Student: The adapter protein ClpS from Nocardiaceae, part of the ATP-dependent Clp protease system, presents a largely helical site where greasy methionines lie among histidines, threonines and a lysine. How can a nanobody cover the nonpolar surface while satisfying the polar groups?

The target is: MDGLSAREVVAASPQAVPAQTEAVAADESHDTPWVTIVWDDPVNLMHYVTYVFQKLFGYSKAKATELMMQVHSEGKAVVSSGERDAMENDVRRLHAAGLWATMQQDK

The starting nanobody, numbered sequentially rather than by an antibody scheme, is: QWQLVESGGGLVQAGGSLRLSCTASGFTFSDFAFGWYRQTAGNEREWVALIWSDGDPYYADSVKGRFTISRDNAKNTVYLQMNSLKPEDTAVYYCTAEDERPYRARDGLYWGQGTPVTVSS

The predicted pose of the binder on its target:
């Protein structure tokens, strides 16, 4: 097996993932963490959003409620931060739960 | 068939107080979270306060320290105590309910009919 697993090459759309992701990463500061942002969505209930934050991130009900209120009141909240791969996973899990989420590098 | 009925709205001078009530029927009250929203003319509804089924209250920054949400499970009633009222608090206030149980993300938020509050200067 070469230095990269064949599974890490996205079989469904390889040209859309590795080259584009690497080009964007080259333009960003490598020393700053990435953040996951959840955006307000009028379809999802406050208790559901709170539940998702507890389930995915292990937050207390109090912390999850504060983040949910920030989403609802201010339109968005940073819900996690860390390495790029971890934030990509967080965005994926949030999307699977039906929430509107993006990521960016926190300067 | 469920009902949420708000009462206690009215006209009050700035600096005054009002207590809003919301009586719920047709719900298993202790399983539900309750909240208050408000709406001024020409604007979207704005969240004001939330109280979870366990009694934990939360507030929008604009009302924190002035408003208190509470619940009385024996009376199936939620309250919003509004103190130090400002002209900016003038709105129609709506009681809301949502089922806190796992899990019907699709059930939506239940809304009362609204009770108007006017704060004059």
């Amino acid at each position: 097996m070469d230095g990269l697993s064949a599974r890490e090459v996205v079989a469904a759309s390889p040209q859309a993932v590795p080259a584009q992701t690497e080009a964007v990463a080259a333009d960003e500061s490598h020393d700053t963490p990435w953040v996951t942002i959840v955006w307000d969505d009028p379809v999802n209930l406050m208790h559901y959003v709170t539940y998702v934050f507890q389930k995915l991130f292990g937050y207390s009900k109090a912390k999850a409620t504060e983040l949910m209120m920030q989403v609802h009141s201010e339109g968005k909240a940073v819900v996690s931060s860390g390495e790029r791969d971890a934030m990509e996973n967080d965005v994926r899990r949030l999307h699977a739960a039906g929430l509107w989420a993006t990521m960016q590098q926190d300067k | 068939q469920w009902q949420l009925v708000e009462s206690g709205g009215g006209l009050v001078q700035a600096g005054g107080s009002l207590r809003l009530s919301c009586t719920a029927s047709g719900f298993t009250f202790s399983d539900f979270a309750f909240g208050w929203y408000r709406q001024t003319a020409g604007n979207e509804r704005e969240w004001v306060a939330l109280i979870w089924s366990d009694g934990d209250p939360y507030y929008a920054d604009s009302v924190k320290g002035r408003f208190t949400i509470s619940r009385d499970n024996a009376k199936n009633t939620v309250y919003l105590q509004m103190n130090s009222l400002k002209p900016e608090d003038t709105a129609v206030y709506y009681c809301t309910a949502e089922d806190e149980r796992p899990y019907r993300a699709r059930d939506g938020l239940y809304w009362g009919q609204g009770t108007p509050v006017t704060v004059s200067s």

Tutor: We can compare each variant with the parent, meaning the best design so far. All the structures and outcomes are computed, with scoring at the interface, and none is measured.

Student: The binder's Trp52, in CDR2, lies against target His47, Thr50, Lys61, Thr65 and Met68, and hydrogen-bonds to Thr65. What does W52T do?

Tutor: It scores below the parent, and its placement is uncertain. Threonine is probably too small to span the surface that the indole ring covers.

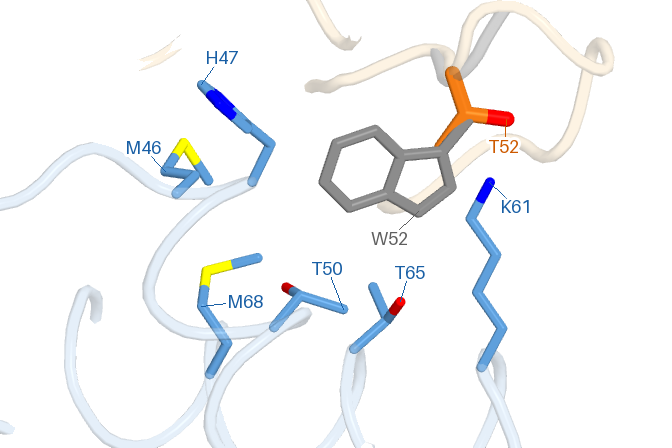
W52T laid onto the parent's pose, with the old side chain gray, the new one orange and target residues, including His47 and Thr65, blue. In every panel, a dashed line is a polar contact in that particular model; the discussion ignores those that don't recur across predictions.

Student: And W52S, at the same tryptophan?

Tutor: Computed binding goes down, with no reliable pose. A small hydroxyl side chain seems a poor substitute for a broad aromatic face.

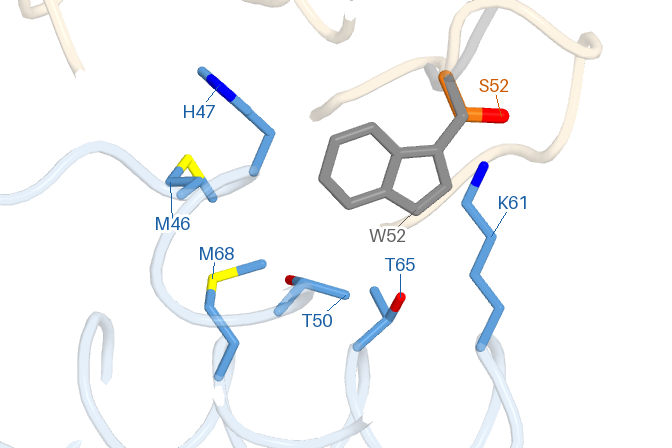
W52S on the parent's pose, near target His47, Thr50 and Thr65.

Student: Tyr103 in CDR3 only grazes target Tyr51. What about Y103V?

Tutor: It is predicted to be helpful and becomes the parent. Valine makes no lasting target contact, so the contacts don't explain the gain.

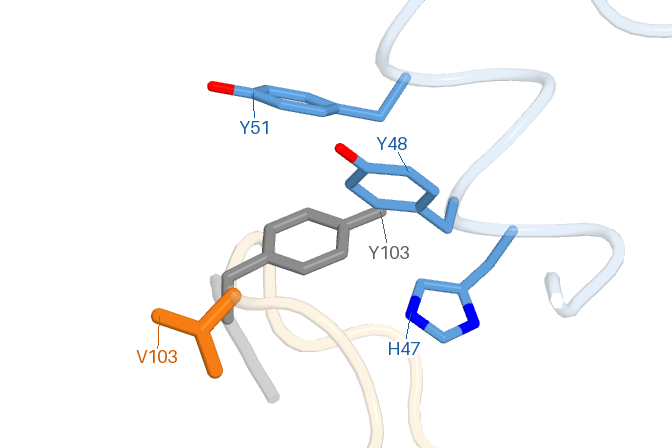
Y103V with target His47, Tyr48 and Tyr51.

Student: Glu98 in CDR3 rests against target Met46 and His47, hydrogen-bonding to both backbones and the histidine side chain. How does E98L fare?

Tutor: It scores far below the parent and cannot be placed confidently. Leucine's side chain accepts no hydrogen bonds, which likely leaves those target groups unsatisfied.

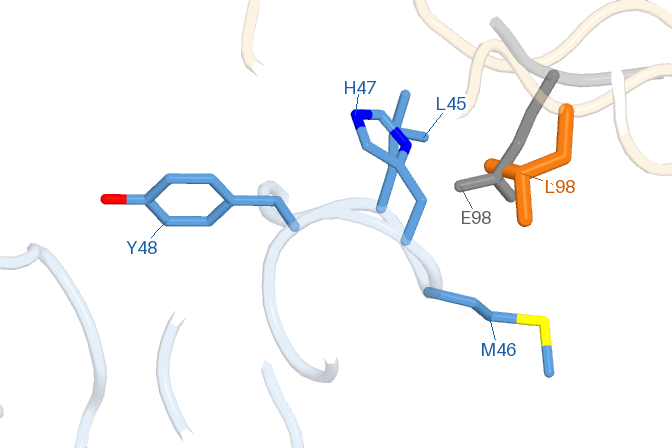
E98L on the parent's pose, near target Met46 and His47.

Student: Tyr58 in CDR2 covers target Thr65 and Met69. What happens with Y58Q?

Tutor: It is expected to hurt badly, and no dependable pose emerges. Flexible, polar glutamine presumably cannot replace a flat ring against this helix.

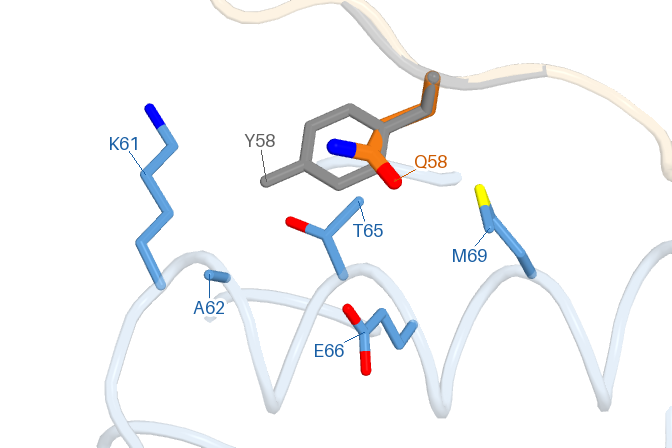
Y58Q on the parent's pose, near target Thr65 and Met69.

Student: Back at Glu98, the partner of target Met46 and His47, what does E98I do?

Tutor: Computed binding drops steeply, leaving the pose unresolved. Isoleucine fares like leucine, suggesting that the missing carboxylate matters more than the branching.

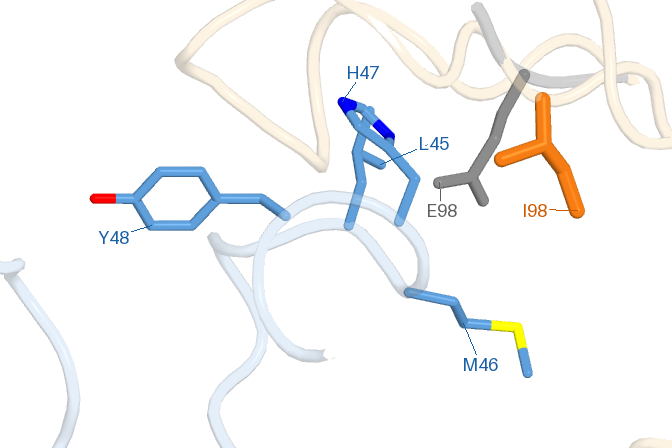
E98I on the parent's pose, near target Leu45, Met46 and His47.

Student: Leu50 in CDR2 brushes target Met46, Thr65 and Met68. What about L50K?

Tutor: It is predicted to be very damaging. There is no trustworthy pose, but this may be a snug nonpolar space where burying a charge is costly.

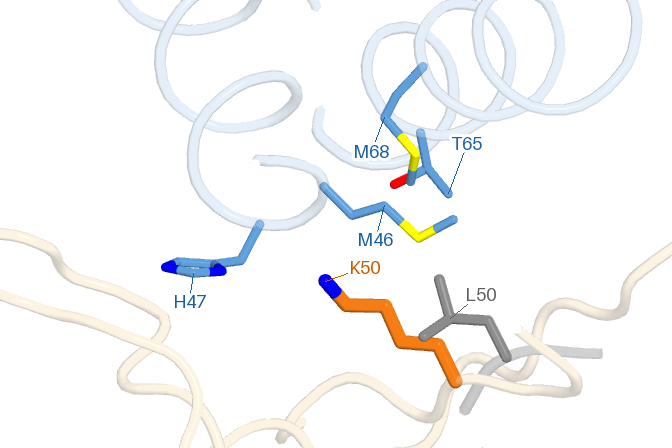
L50K with target Met46, Thr65 and Met68.

Student: Ala33 in CDR1 has no consistent target contact. How does A33M compare?

Tutor: It scores above the parent and is carried forward. Met33 reaches target His47, perhaps filling space that alanine leaves empty. Elsewhere, binder Arg106 settles against target Val43, while Glu98 stops packing against the histidine but keeps its hydrogen bonds.

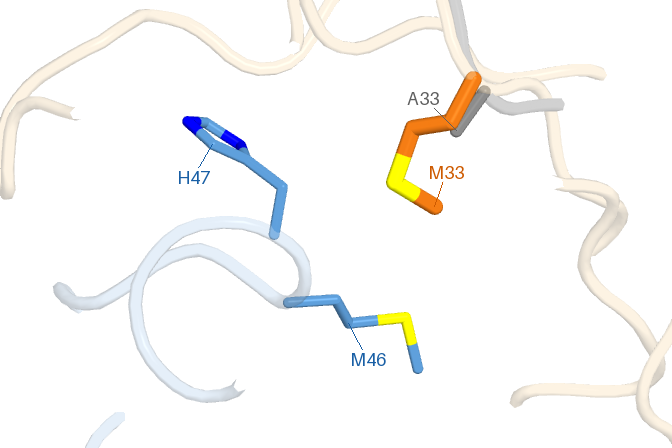
A33M with target Met46 and His47.

Student: What about M33D, P57A and V103G together? Met33 leans on target His47, Pro57 in CDR2 has no regular contact, and Val103 skims target His47 and Tyr48.

Tutor: The combination is predicted to be harmful. Asp33 only grazes His47, and Ala57 and Gly103 hold no contact. Binder Asp54 and Asp56 gain salt bridges to target Lys61, but binder Trp47 loses packing on target Met46 and His72, as does Tyr58 on Met69. Lost packing may outweigh the charge pairs, though no single replacement can be blamed.

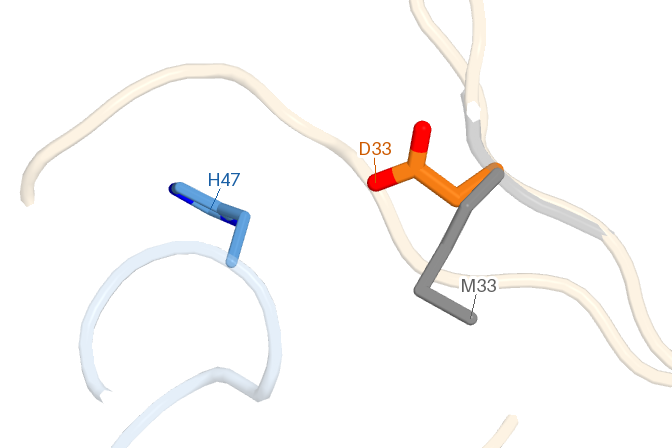
M33D with target His47, the parent laid onto the new pose.

Student: And V103Y, putting tyrosine back where valine skims target His47 and Tyr48?

Tutor: Computed binding goes down. Tyrosine again brushes target Tyr51, and binder Arg106 loses its packing on target Val43. Valine's advantage may be indirect, through the loop's shape.

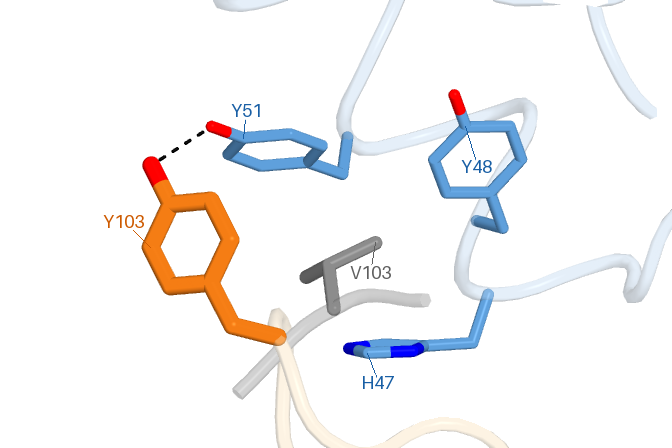
V103Y with target His47, Tyr48 and Tyr51.

Student: Arg106 in CDR3 lies against target Val43. What does reversing its charge with R106E do?

Tutor: It is predicted to be tolerated, scoring about level, so the parent stays. Glu106 just reaches target Leu45. Neither the positive charge nor the Val43 contact appears essential.

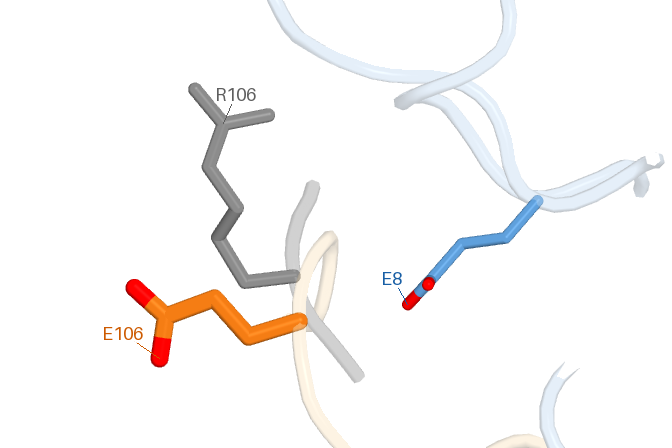
R106E with target Glu8, the parent laid onto the new pose.

Student: Neighbouring Ala105 lightly touches target Val43 and Leu45. What about A105V?

Tutor: It is predicted to be harmless, but brings no gain and isn't kept. Valine merely grazes Leu45, so its extra bulk probably buries little.

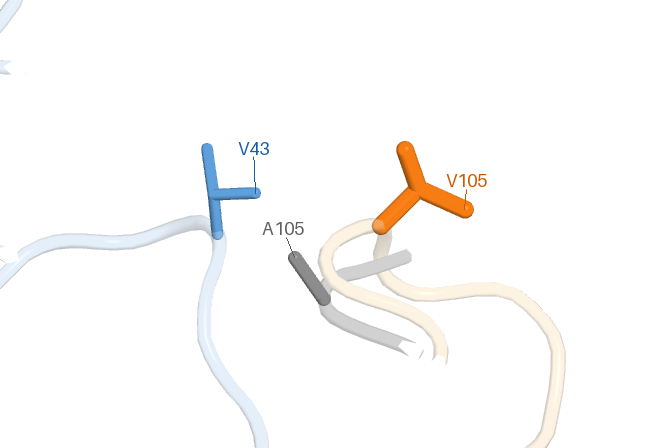
A105V with target Val43, the parent laid onto the new pose.

Student: How do M33G, P102V and A105S fare together? Met33 rests on target His47, Pro102 in CDR3 lacks a steady partner, and Ala105 has those light contacts.

Tutor: This variant scores below the parent. Gly33 loses contact, Val102 brushes His47, Ser105 meets target Tyr48, and Glu98 packs against His47 again. Removing methionine is a plausible cause, but the effects aren't separated.

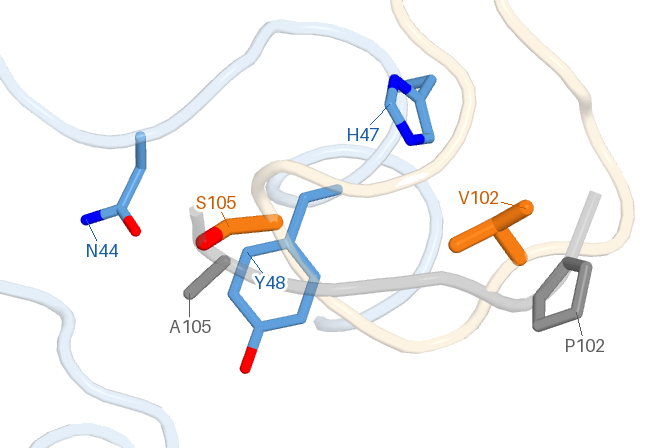
A105S and P102V with target Asn44, His47 and Tyr48.

Student: Trp52 now covers target His47, Thr50, Lys61 and Thr65, still hydrogen-bonding to Thr65. What does W52F do?

Tutor: It is expected to hurt. Phenylalanine keeps much of the packing but loses Thr50 and the hydrogen bond. Binder Trp47 also slips off target Met46 and His72, and Tyr58 trades target Met69 for Ala62, while Asp54 and Asp56 gain salt bridges to Lys61. The indole's size and NH group both seem to matter.

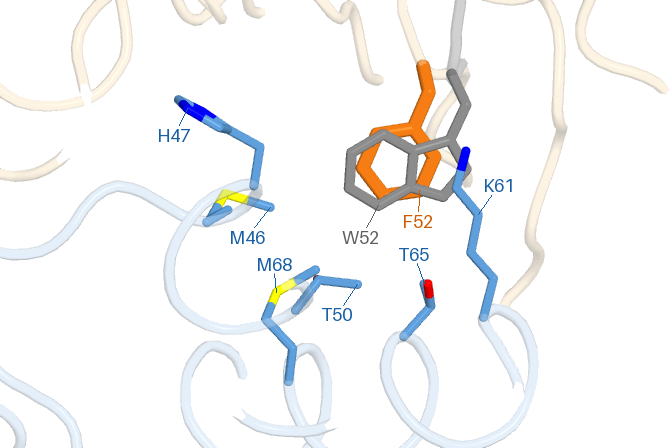
W52F with target His47, Thr50, Lys61 and Thr65.

Student: What about E98Y, E100N and A105I, all in CDR3? Glu98 hydrogen-bonds to target Met46 and His47 and lies against Leu45, Glu100 pairs with target Lys61, and Ala105 skims Val43 and Leu45.

Tutor: Computed binding falls sharply, with no credible pose. That fits the other Glu98 replacements, though losing the salt bridge or adding isoleucine could contribute.

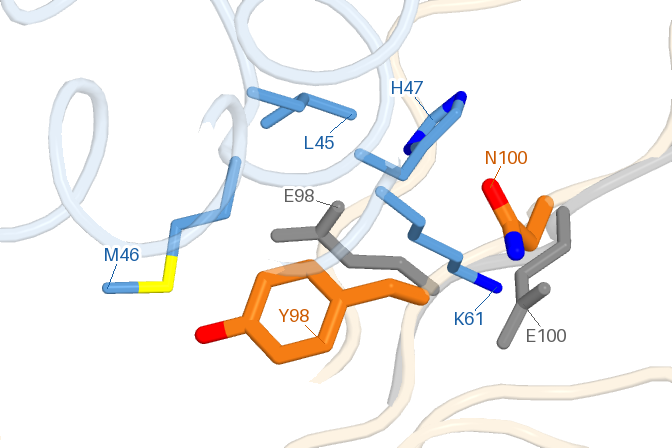
E98Y and E100N on the parent's pose, near target Met46, His47 and Lys61.

Student: And Y59Q, D99E and R106T? Tyr59 in CDR2 grazes target Met69, the backbone of Asp99 in CDR3 hydrogen-bonds to target His47, and Arg106 rests on Val43.

Tutor: Together they are predicted to be advantageous, and this variant becomes the parent. Each new residue keeps its predecessor's contact, while binder Arg104 gains a hydrogen bond to target Asn44. CDR3 may sit better, but no one replacement can take the credit.

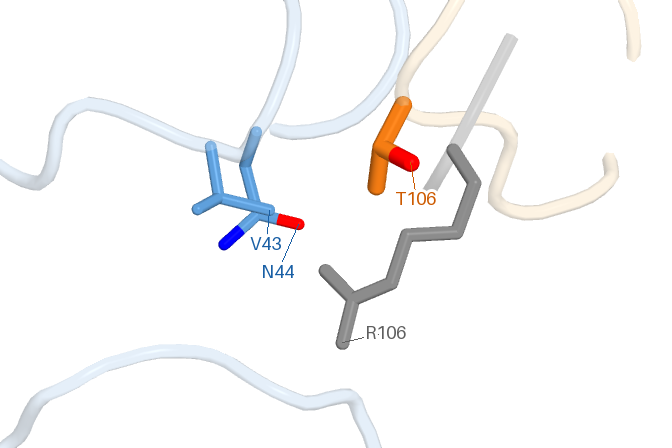
R106T with target Val43 and Asn44.

Student: Binder Leu50 now lightly touches target Met46 and Met68. How does L50V do?

Tutor: It scores far below the parent. Valine grazes target Met46 and Thr65. Binder Met33 loses its packing on Met46, Trp47 loses His72, and the salt bridge to Lys61 passes from Glu100 to Asp54. Since both lysine and valine fare badly, leucine may fill just enough space to position its neighbours.

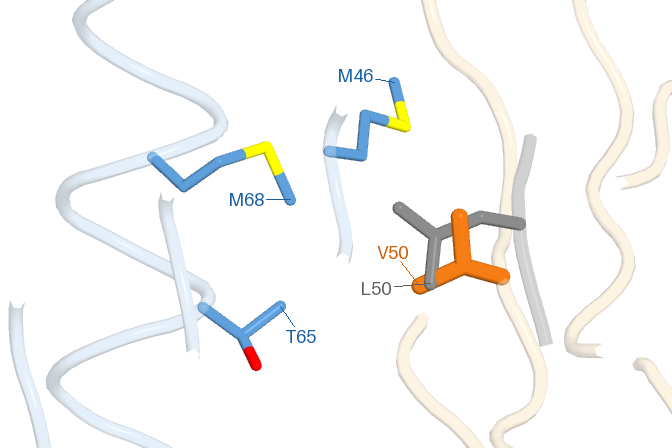
L50V with target Met46, Thr65 and Met68.

Student: Which design ranks highest overall?

Tutor: The one carrying A33M, Y59Q, D99E, Y103V and R106T. It scores far above the start, and its interface is predicted with moderate confidence.

Its sequence is: QWQLVESGGGLVQAGGSLRLSCTASGFTFSDFMFGWYRQTAGNEREWVALIWSDGDPYQADSVKGRFTISRDNAKNTVYLQMNSLKPEDTAVYYCTAEEERPVRATDGLYWGQGTPVTVSS

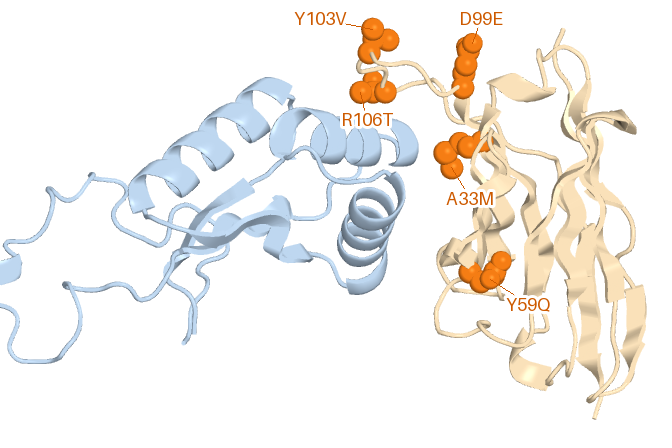
The final complex, with the target pale blue, the binder pale orange and side chains that differ from the start as orange spheres.

Student: So what does this target want from a binder?

Tutor: The predictions favor aromatic cover over the target's helices: Trp52 across His47, Thr50, Lys61 and Thr65, and Tyr58 over Thr65 and Met69, with framework Trp47 alongside. They favor glutamate at binder position 98 to hydrogen-bond with target Met46 and His47, methionine at 33 against that same pair, and leucine at 50 despite its faint contacts.

In CDR3, valine is preferred to tyrosine at 103, and positions 105 and 106 accept some variation. Glu100 and Arg104 add polar links to target Lys61 and Asn44, though neither is varied alone. The predictions argue against smaller side chains at 52, nonpolar ones at 98, glutamine in place of the ring at 58, and a charged or shorter residue at 50.